Side-chain chemistry at an antibody interface with PilZ

An arginine in a loop of PilZ, a pilus assembly protein from Burkholderiales, lies where the heavy chain (HC) and light chain (LC) of an antibody Fv meet. It offers this binder a positive charge, hydrogen-bond donors and a flat face to pack against. All structures and binding effects here are computed rather than measured.

Target sequence: MSGPSSTSTSAGPRPSVIQLVFRERGALYAAYIPAFTDGGLFVPTTRDYKLGDDIYLLLSLPDDIQRYPVAGKIAWITPPNASGGRTQGVGVKFPNDDKTRLLRVKIEEILGTAVSSAKPTQTL

Starting Fv: VH: QVQLVQSGAEVKKPGSSVKVSCKASGGDFSSLQFHWVRQAPGQGLEWMGIIFVLMDIAYYNQRFKGRVTITADESTSTAYMELSSLRSEDTAVYYCAREEKLEGGAFVILVWGQGTLVTVSS VL: DIVMTQTPLSLSVTPGQPASISCRSSQSVVLNVDNSILHWYLQKPGQSPQLLIYEASNRASGVPDRFSGSGSGTDFTLKISRVEAEDVGVYYCMQFLELPNTFGQGTKLEIK

Backbone model:
């Protein structure tokens, strides 16, 4: 699916652009996936996705008035009733582009020393 | 206080284009998202698209089939919506609106321009 | 696209009586488990829309407490406990979870 402007070549359903909101730093820490090459986020959802699916997010960060459009790919799926009490949802891999790279830097700045913490996250 | 002032009413012929301006005052223009919503006479509200000014990215409702272009000029704090290949059913009031992040973190469309009537007739 | 369906489309109310407007979404508008990204707007005659309720149940600043919102998932309700003359206009629900953002058809409230 091309970005924001084209409709004339679309043959099937377009992925929706879905809001993802982190109101507090702790929630962002729990969702952030630094292990992905370009970073990523865990998205709690009951919607069905398959590995490799495109997903588009409108990301809201703590103490930031900007929403950030992010195109990503499903790289991890946590099913319903996963062992260890893990939340159902998907891991989204960030793309390798300049705008998303700046976003990753901003996320890591918000998290600060918490990025190096041993605290549990949704991806482990 | 954020205020949005839109350009004046326009009368257009079918097949032409219209470009509506929306000048913002107050607040940080670059960090804001601007929406365009239209309302045909006697009809409901129809979302047309959004621009993320900082990222210079726009998303459009596919109902308009690529006829809508939304842009922003940071130097004048003005958002624009251009609708091409006008048809009589494009007769409507066109609103610009700005989203805000409320206390508690919710995003809403909060501030609306006064609306711009575009009339398309032969 | 998420389709928003309002009922009724028109409502005629005696002043001082309650009013209730229903909004149903074709898909869940819940972010996470319990946060529905559903807003209500009022468009008074000749005016631009104004925010009444955000995220299903929170009153916007300056909105009288006779307005309340409830519901989650796909089913939402706006209530006015005692309708006043200034409440005349068209009420819209809007989902703000995903693009395109979509409005209900509107409910016109009139004074009987």
């Amino acid at each position: 699916m091309s970005g924001p402007s084209s409709t004339s070549t679309s043959a099937g359903p377009r992925p929706s652009v879905i809001q993802l909101v982190f109101r507090e730093r702790g929630a962002l820490y729990a969702a952030y996936i630094p292990a992905f090459t370009d970073g990523g986020l865990f998205v709690p959802t009951t919607r069905d996705y398959k590995l490799g699916d495109d997903i588009y997010l409108l990301l809201s960060l703590p103490d930031d008035i900007q929403r950030y459009p992010v195109a990503g790919k499903i790289a991890w799926i946590t099913p319903p009733n996963a062992s260890g009490g893990r939340t159902q949802g998907v891991g989204v891999k960030f793309p390798n582009d300049d705008k998303t790279r700046l976003l990753r830097v901003k996320i890591e700045e918000i998290l600060g020393t918490a990025v190096s913490s041993a605290k549990p996250t949704q991806t482990l | 206080q954020v205020q949005l002032v839109q350009s004046g009413a326009e009368v257009k012929k079918p097949g032409s284009s219209v470009k509506v301006s929306c000048k913002a005052s107050g607040g940080d223009f670059s960090s804001l998202q601007f929406h365009w919503v239209r309302q045909a006479p006697g009809q409901g509200l129809e979302w047309m698209g959004i621009i993320f000014v900082l990222m210079d990215i726009a998303y459009y409702n596919q109902r308009f089939k690529g006829r809508v272009t939304i842009t922003a000029d940071e130097s004048t704090s003005t958002a624009y919506m251009e609708l091409s290949s006008l048809r009589s059913e494009d007769t409507a009031v066109y609103y610009c609106a700005r989203e805000e992040k409320l206390e508690g973190g919710a995003f809403v469309i909060l501030v609306w321009g006064q609306g711009t009537l575009v009339t398309v007739s032969s | 696209d998420i389709v928003m369906t309002q009922t009724p489309l028109s409502l005629s109310v005696t002043p001082g009586q309650p009013a209730s407007i229903s909004c149903r979404s074709s898909q869940s508008v819940v972010l996470n488990v319990d946060n529905s990204i559903l807003h209500w707007y009022l468009q008074k005659p000749g005016q631009s829309p104004q925010l009444l309720i955000y995220e299903a149940s929170n009153r916007a600043s300056g909105v009288p407490d006779r307005f309340s919102g409830s519901g989650s998932g796909t089913d939402f309700t706006l209530k006015i406990s005692r309708v006043e003359a200034e409440d005349v206009g068209v009420y819209y629900c809007m989902q703000f979870l995903e693009l395109p953002n979509t409005f209900g058809q509107g409910t016109k409230l009139e004074i009987k």

Numbering runs sequentially along each chain and follows no antibody scheme. The arginine is target Arg67. Each step mutates the reference, meaning the best design so far.

We begin with LC N32Y in CDR-L1, where the asparagine only grazes target Pro44. The predicted effect on binding, judged against the reference, is neutral. The tyrosine lies against target Leu20 and Pro44 and hydrogen-bonds to the Val21 backbone, while HC Gln62 loses target Arg14. These changes may offset each other, and the asparagine stays.

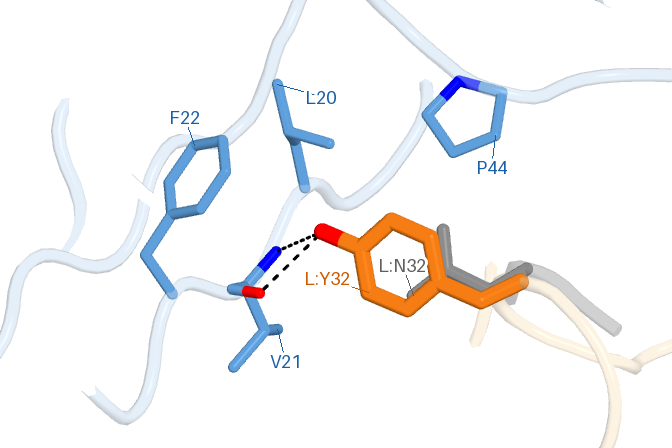
LC N32Y beside target Leu20, Val21, Phe22 and Pro44, with the old side chain gray, the new one orange and target residues blue. Here and below, any dashes link polar atoms that lie close in one sampled model; the description keeps to bonds found in a majority of the models.

LC V33D alters the neighboring valine, which has no lasting contact with the target. Computationally, this variant binds more favorably than the reference and replaces it. The aspartate forms a salt bridge with target Arg23, and LC Asn32 settles against target Leu20 and Pro44. The gain probably comes from giving an idle position a charge that complements the target.

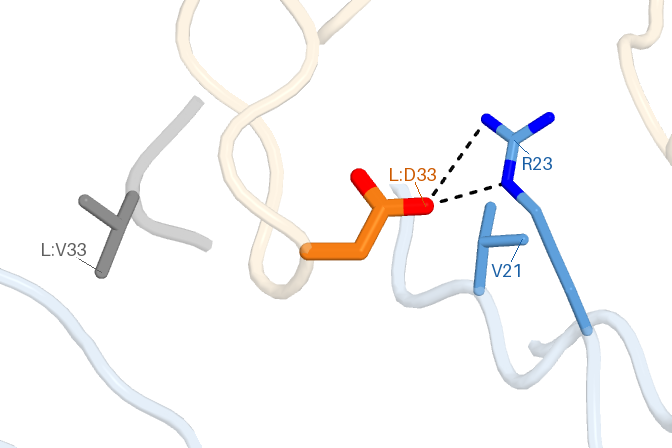
LC V33D near target Val21 and Arg23, with the old binder overlaid on the new pose.

The next step combines HC F29K in CDR-H1 with LC L31N in CDR-L1. The phenylalanine makes no stable target contact, while the leucine rests on target Gln19 and Val21. The model predicts improved binding, and both mutations carry forward. The lysine also stays off the target, and the asparagine hydrogen-bonds to target Gln19. Packing lapses between HC Ser31 and target Ile65, and between LC Leu97 and target Ile18. An amide may suit the polar glutamine, but neither mutation can be credited alone.

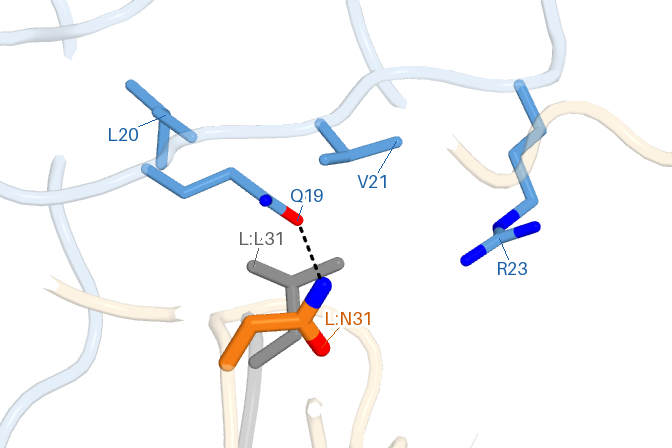
LC L31N with target Gln19, Leu20, Val21 and Arg23.

HC F107H changes a CDR-H3 ring that touches target Ser60, Ile65 and Arg67. Modelled in complex with the target, the variant seems a stronger binder, and it becomes the reference. The histidine still packs against Ser60 and Arg67, and both it and HC Lys101 now hydrogen-bond to that serine. A polar ring plausibly suits the hydroxyl better, even though LC Asn31 and the LC Phe96 backbone lose their hydrogen bonds to target Gln19.

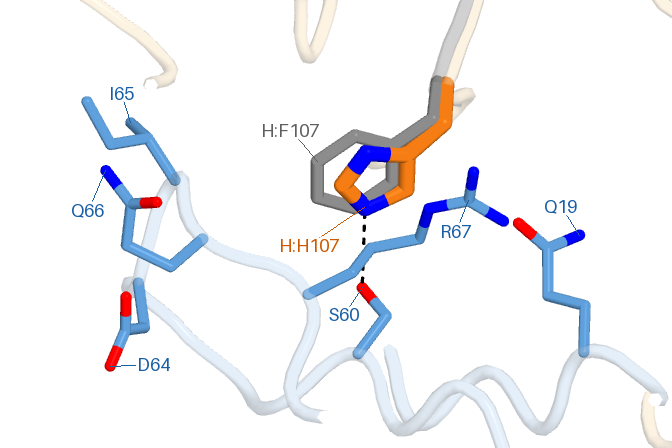
HC F107H among target Gln19, Ser60, Ile65 and Arg67.

HC Q33T shortens a CDR-H1 glutamine that brushes target Ile65, Gln66 and Arg67. Its computed effect on binding is neutral, so the reference stands. The threonine hydrogen-bonds to target Gln66, but HC Leu54 stops packing on that residue. Along with other small shifts, this looks like an even trade.

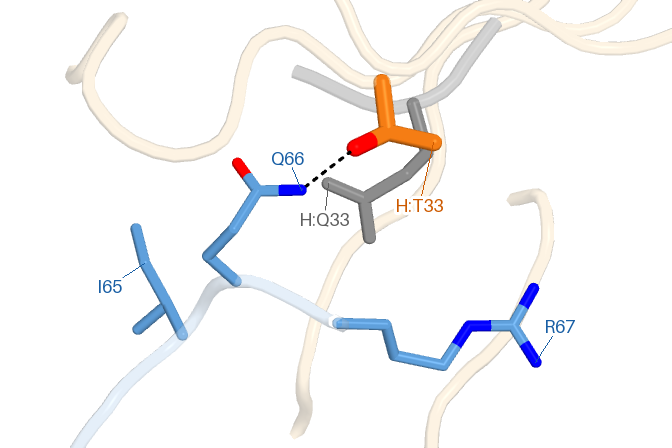
HC Q33T beside target Ile65, Gln66 and Arg67.

LC I37Y enlarges a CDR-L1 residue that scarcely reaches target Gln19. Judged against the reference, the predicted effect is a reduction in binding, and the isoleucine is kept. The tyrosine packs against target Gln19 and Val21 and hydrogen-bonds to Arg23. These added contacts do not explain the decline, though fitting in a bulky ring may carry a cost.

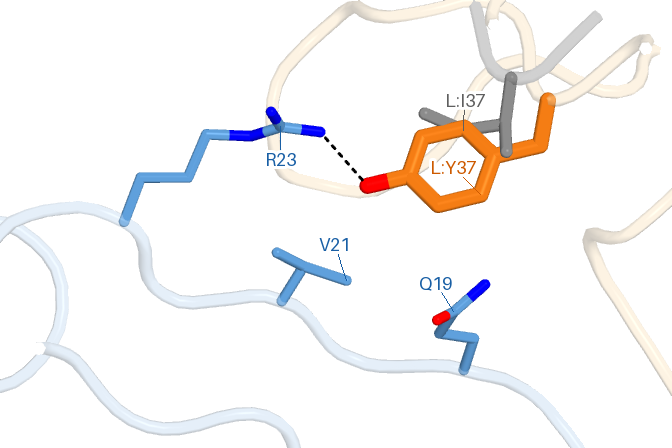
LC I37Y with target Gln19, Val21 and Arg23.

HC S31F replaces a CDR-H1 serine in faint contact with target Ile65 and Gln66. Computationally, the variant binds comparably to the reference and is set aside. The phenylalanine only skims Gln66, which suggests that the position is too peripheral for a large side chain to bury much surface.

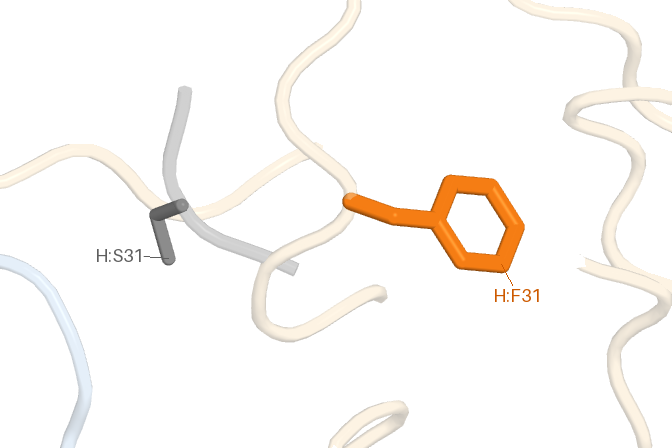
HC S31F, with the old binder overlaid on the new pose and no target residue near enough to draw.

HC Y59P removes a CDR-H2 ring that lies across target Val17, Tyr56 and Pro69. The model predicts essentially unaltered binding, and the tyrosine stays. The proline makes no steady target contact, while HC Glu99 gains packing on target Arg67. Either the ring contributes less than its contacts suggest, or the adjustment elsewhere compensates.

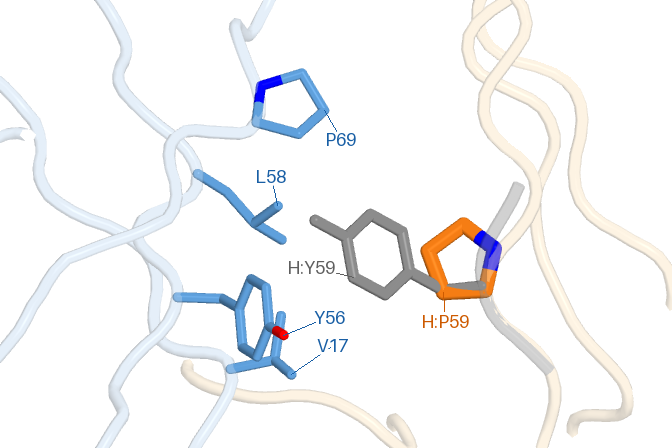
HC Y59P near target Val17, Tyr56, Leu58 and Pro69.

HC K101N changes a CDR-H3 lysine that hydrogen-bonds to target Ser60 and the backbones of Leu61 and Asp64, and leans on Ile65. In the modelled complex, the variant seems a far weaker binder and is dropped. The asparagine keeps the Asp64 and Ile65 contacts but loses Ser60 and Leu61. Lysine's length and charged amine probably let it tie together oxygens that a short amide cannot span.

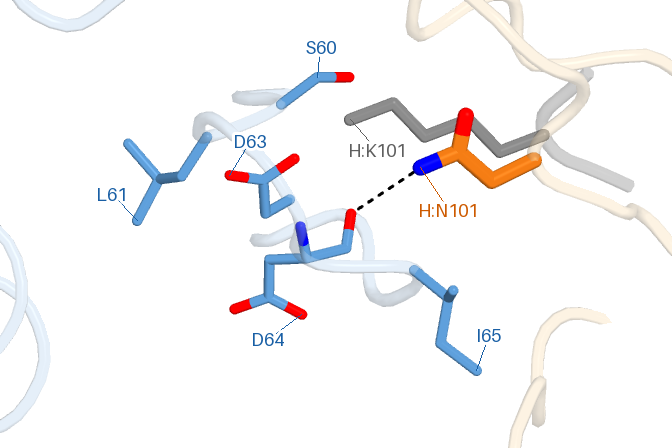
HC K101N with target Ser60, Leu61, Asp63, Asp64 and Ile65.

LC N35D puts a negative charge on a CDR-L1 position that lightly touches target Arg23. The predicted effect on binding is detrimental, so the asparagine remains. The aspartate does form a salt bridge with that arginine, but LC Asp33 and LC Glu55 already pair with it. Another carboxylate may cost more in repulsion and lost hydration than it returns.

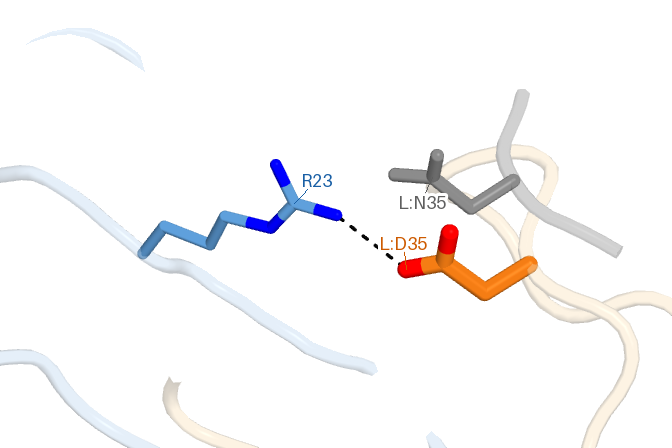
LC N35D beside target Arg23.

LC L99M alters a CDR-L3 leucine that packs against target Val17 and Leu58 and shares a backbone hydrogen bond with the valine. Relative to the reference, the expected effect is reduced binding, and the leucine is retained. The methionine preserves the Val17 contacts but loses Leu58, and LC Asn32 slips off target Val21. A branched side chain likely fills this hydrophobic patch better than a flexible, linear one.

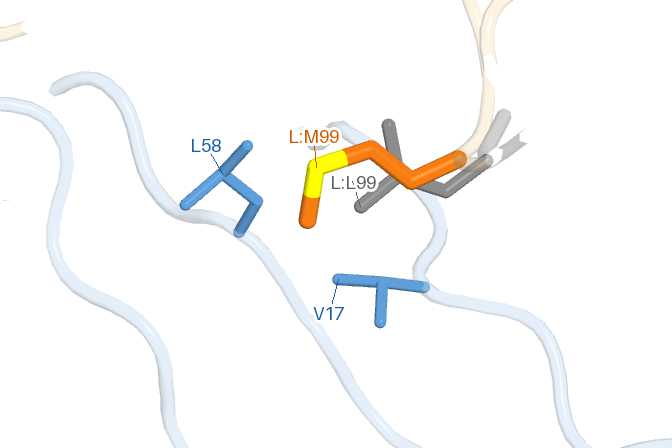
LC L99M with target Val17 and Leu58.

HC E99Y replaces the CDR-H3 glutamate that forms a salt bridge with target Arg67. Computationally, the variant binds far less favorably than the reference and is discarded. The tyrosine packs against the arginine and HC Gln33 hydrogen-bonds to it, while HC Leu54 and HC His107 lose packing on target Gln66 and Ser60, respectively. Neutral contacts apparently cannot replace a countercharge for an arginine so surrounded by the binder.

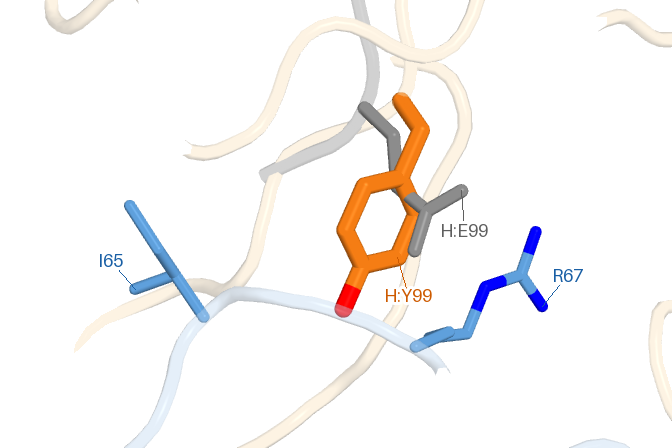
HC E99Y near target Ile65 and Arg67.

LC F96Y adds a hydroxyl to a CDR-L3 ring resting on target Arg67. The model predicts about the same binding, and the phenylalanine stays. The tyrosine keeps the packing and adds a hydrogen bond to the arginine, which may merely replace one made with water.

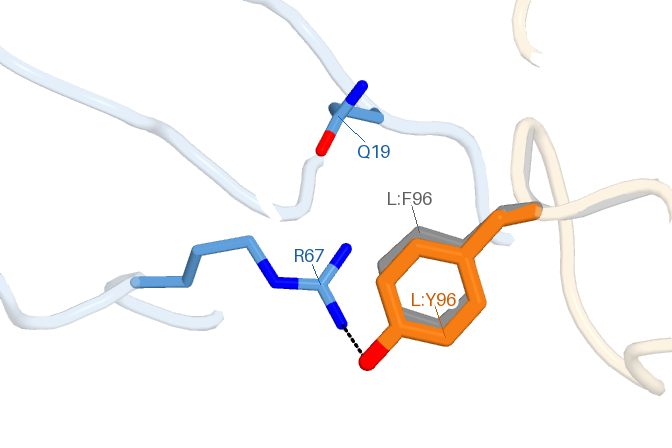
LC F96Y with target Gln19 and Arg67.

LC D33F swaps the aspartate paired with target Arg23 for an aromatic ring. Modelled with the target, this variant seems a weaker binder, so the aspartate is kept. The phenylalanine lies against the arginine, but the salt bridge is gone, as is the one from LC Glu55. Since aspartate outranks both valine and phenylalanine here, charge probably matters more than hydrophobic bulk.

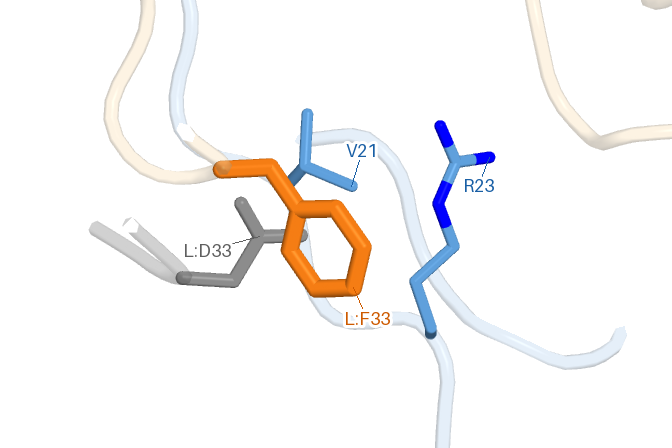
LC D33F beside target Val21 and Arg23.

The best design overall carries HC F29K, HC F107H, LC L31N and LC V33D. It is predicted to bind far better than the start, and its interface is modelled with confidence.

Final Fv: VH: QVQLVQSGAEVKKPGSSVKVSCKASGGDKSSLQFHWVRQAPGQGLEWMGIIFVLMDIAYYNQRFKGRVTITADESTSTAYMELSSLRSEDTAVYYCAREEKLEGGAHVILVWGQGTLVTVSS VL: DIVMTQTPLSLSVTPGQPASISCRSSQSVVNNDDNSILHWYLQKPGQSPQLLIYEASNRASGVPDRFSGSGSGTDFTLKISRVEAEDVGVYYCMQFLELPNTFGQGTKLEIK

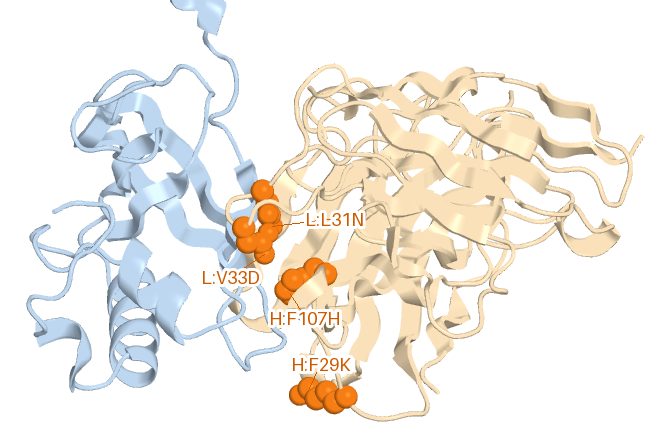
The whole final complex, with the target pale blue, the binder pale orange and side chains that differ from the start as orange spheres.

Against this target, the predictions favor well-placed charges and hydrogen bonds. CDR-H3 appears to carry much of the interface, with a glutamate at HC 99 for target Arg67, a long lysine at HC 101 for target Ser60 and the adjoining loop backbone, and a polar histidine ring at HC 107 for the same serine. The light chain does best with an aspartate at LC 33, joining LC Glu55 at target Arg23, and a branched leucine at LC 99 over target Val17 and Leu58.

The mutations tried at HC 31, 33 and 59 and at LC 32 and 96 make little predicted difference. The predictions argue against replacing the paired acids with aromatic rings, shortening HC Lys101, adding another acid at LC 35, or placing tyrosine at LC 37 or methionine at LC 99, even when a mutation brings new contacts.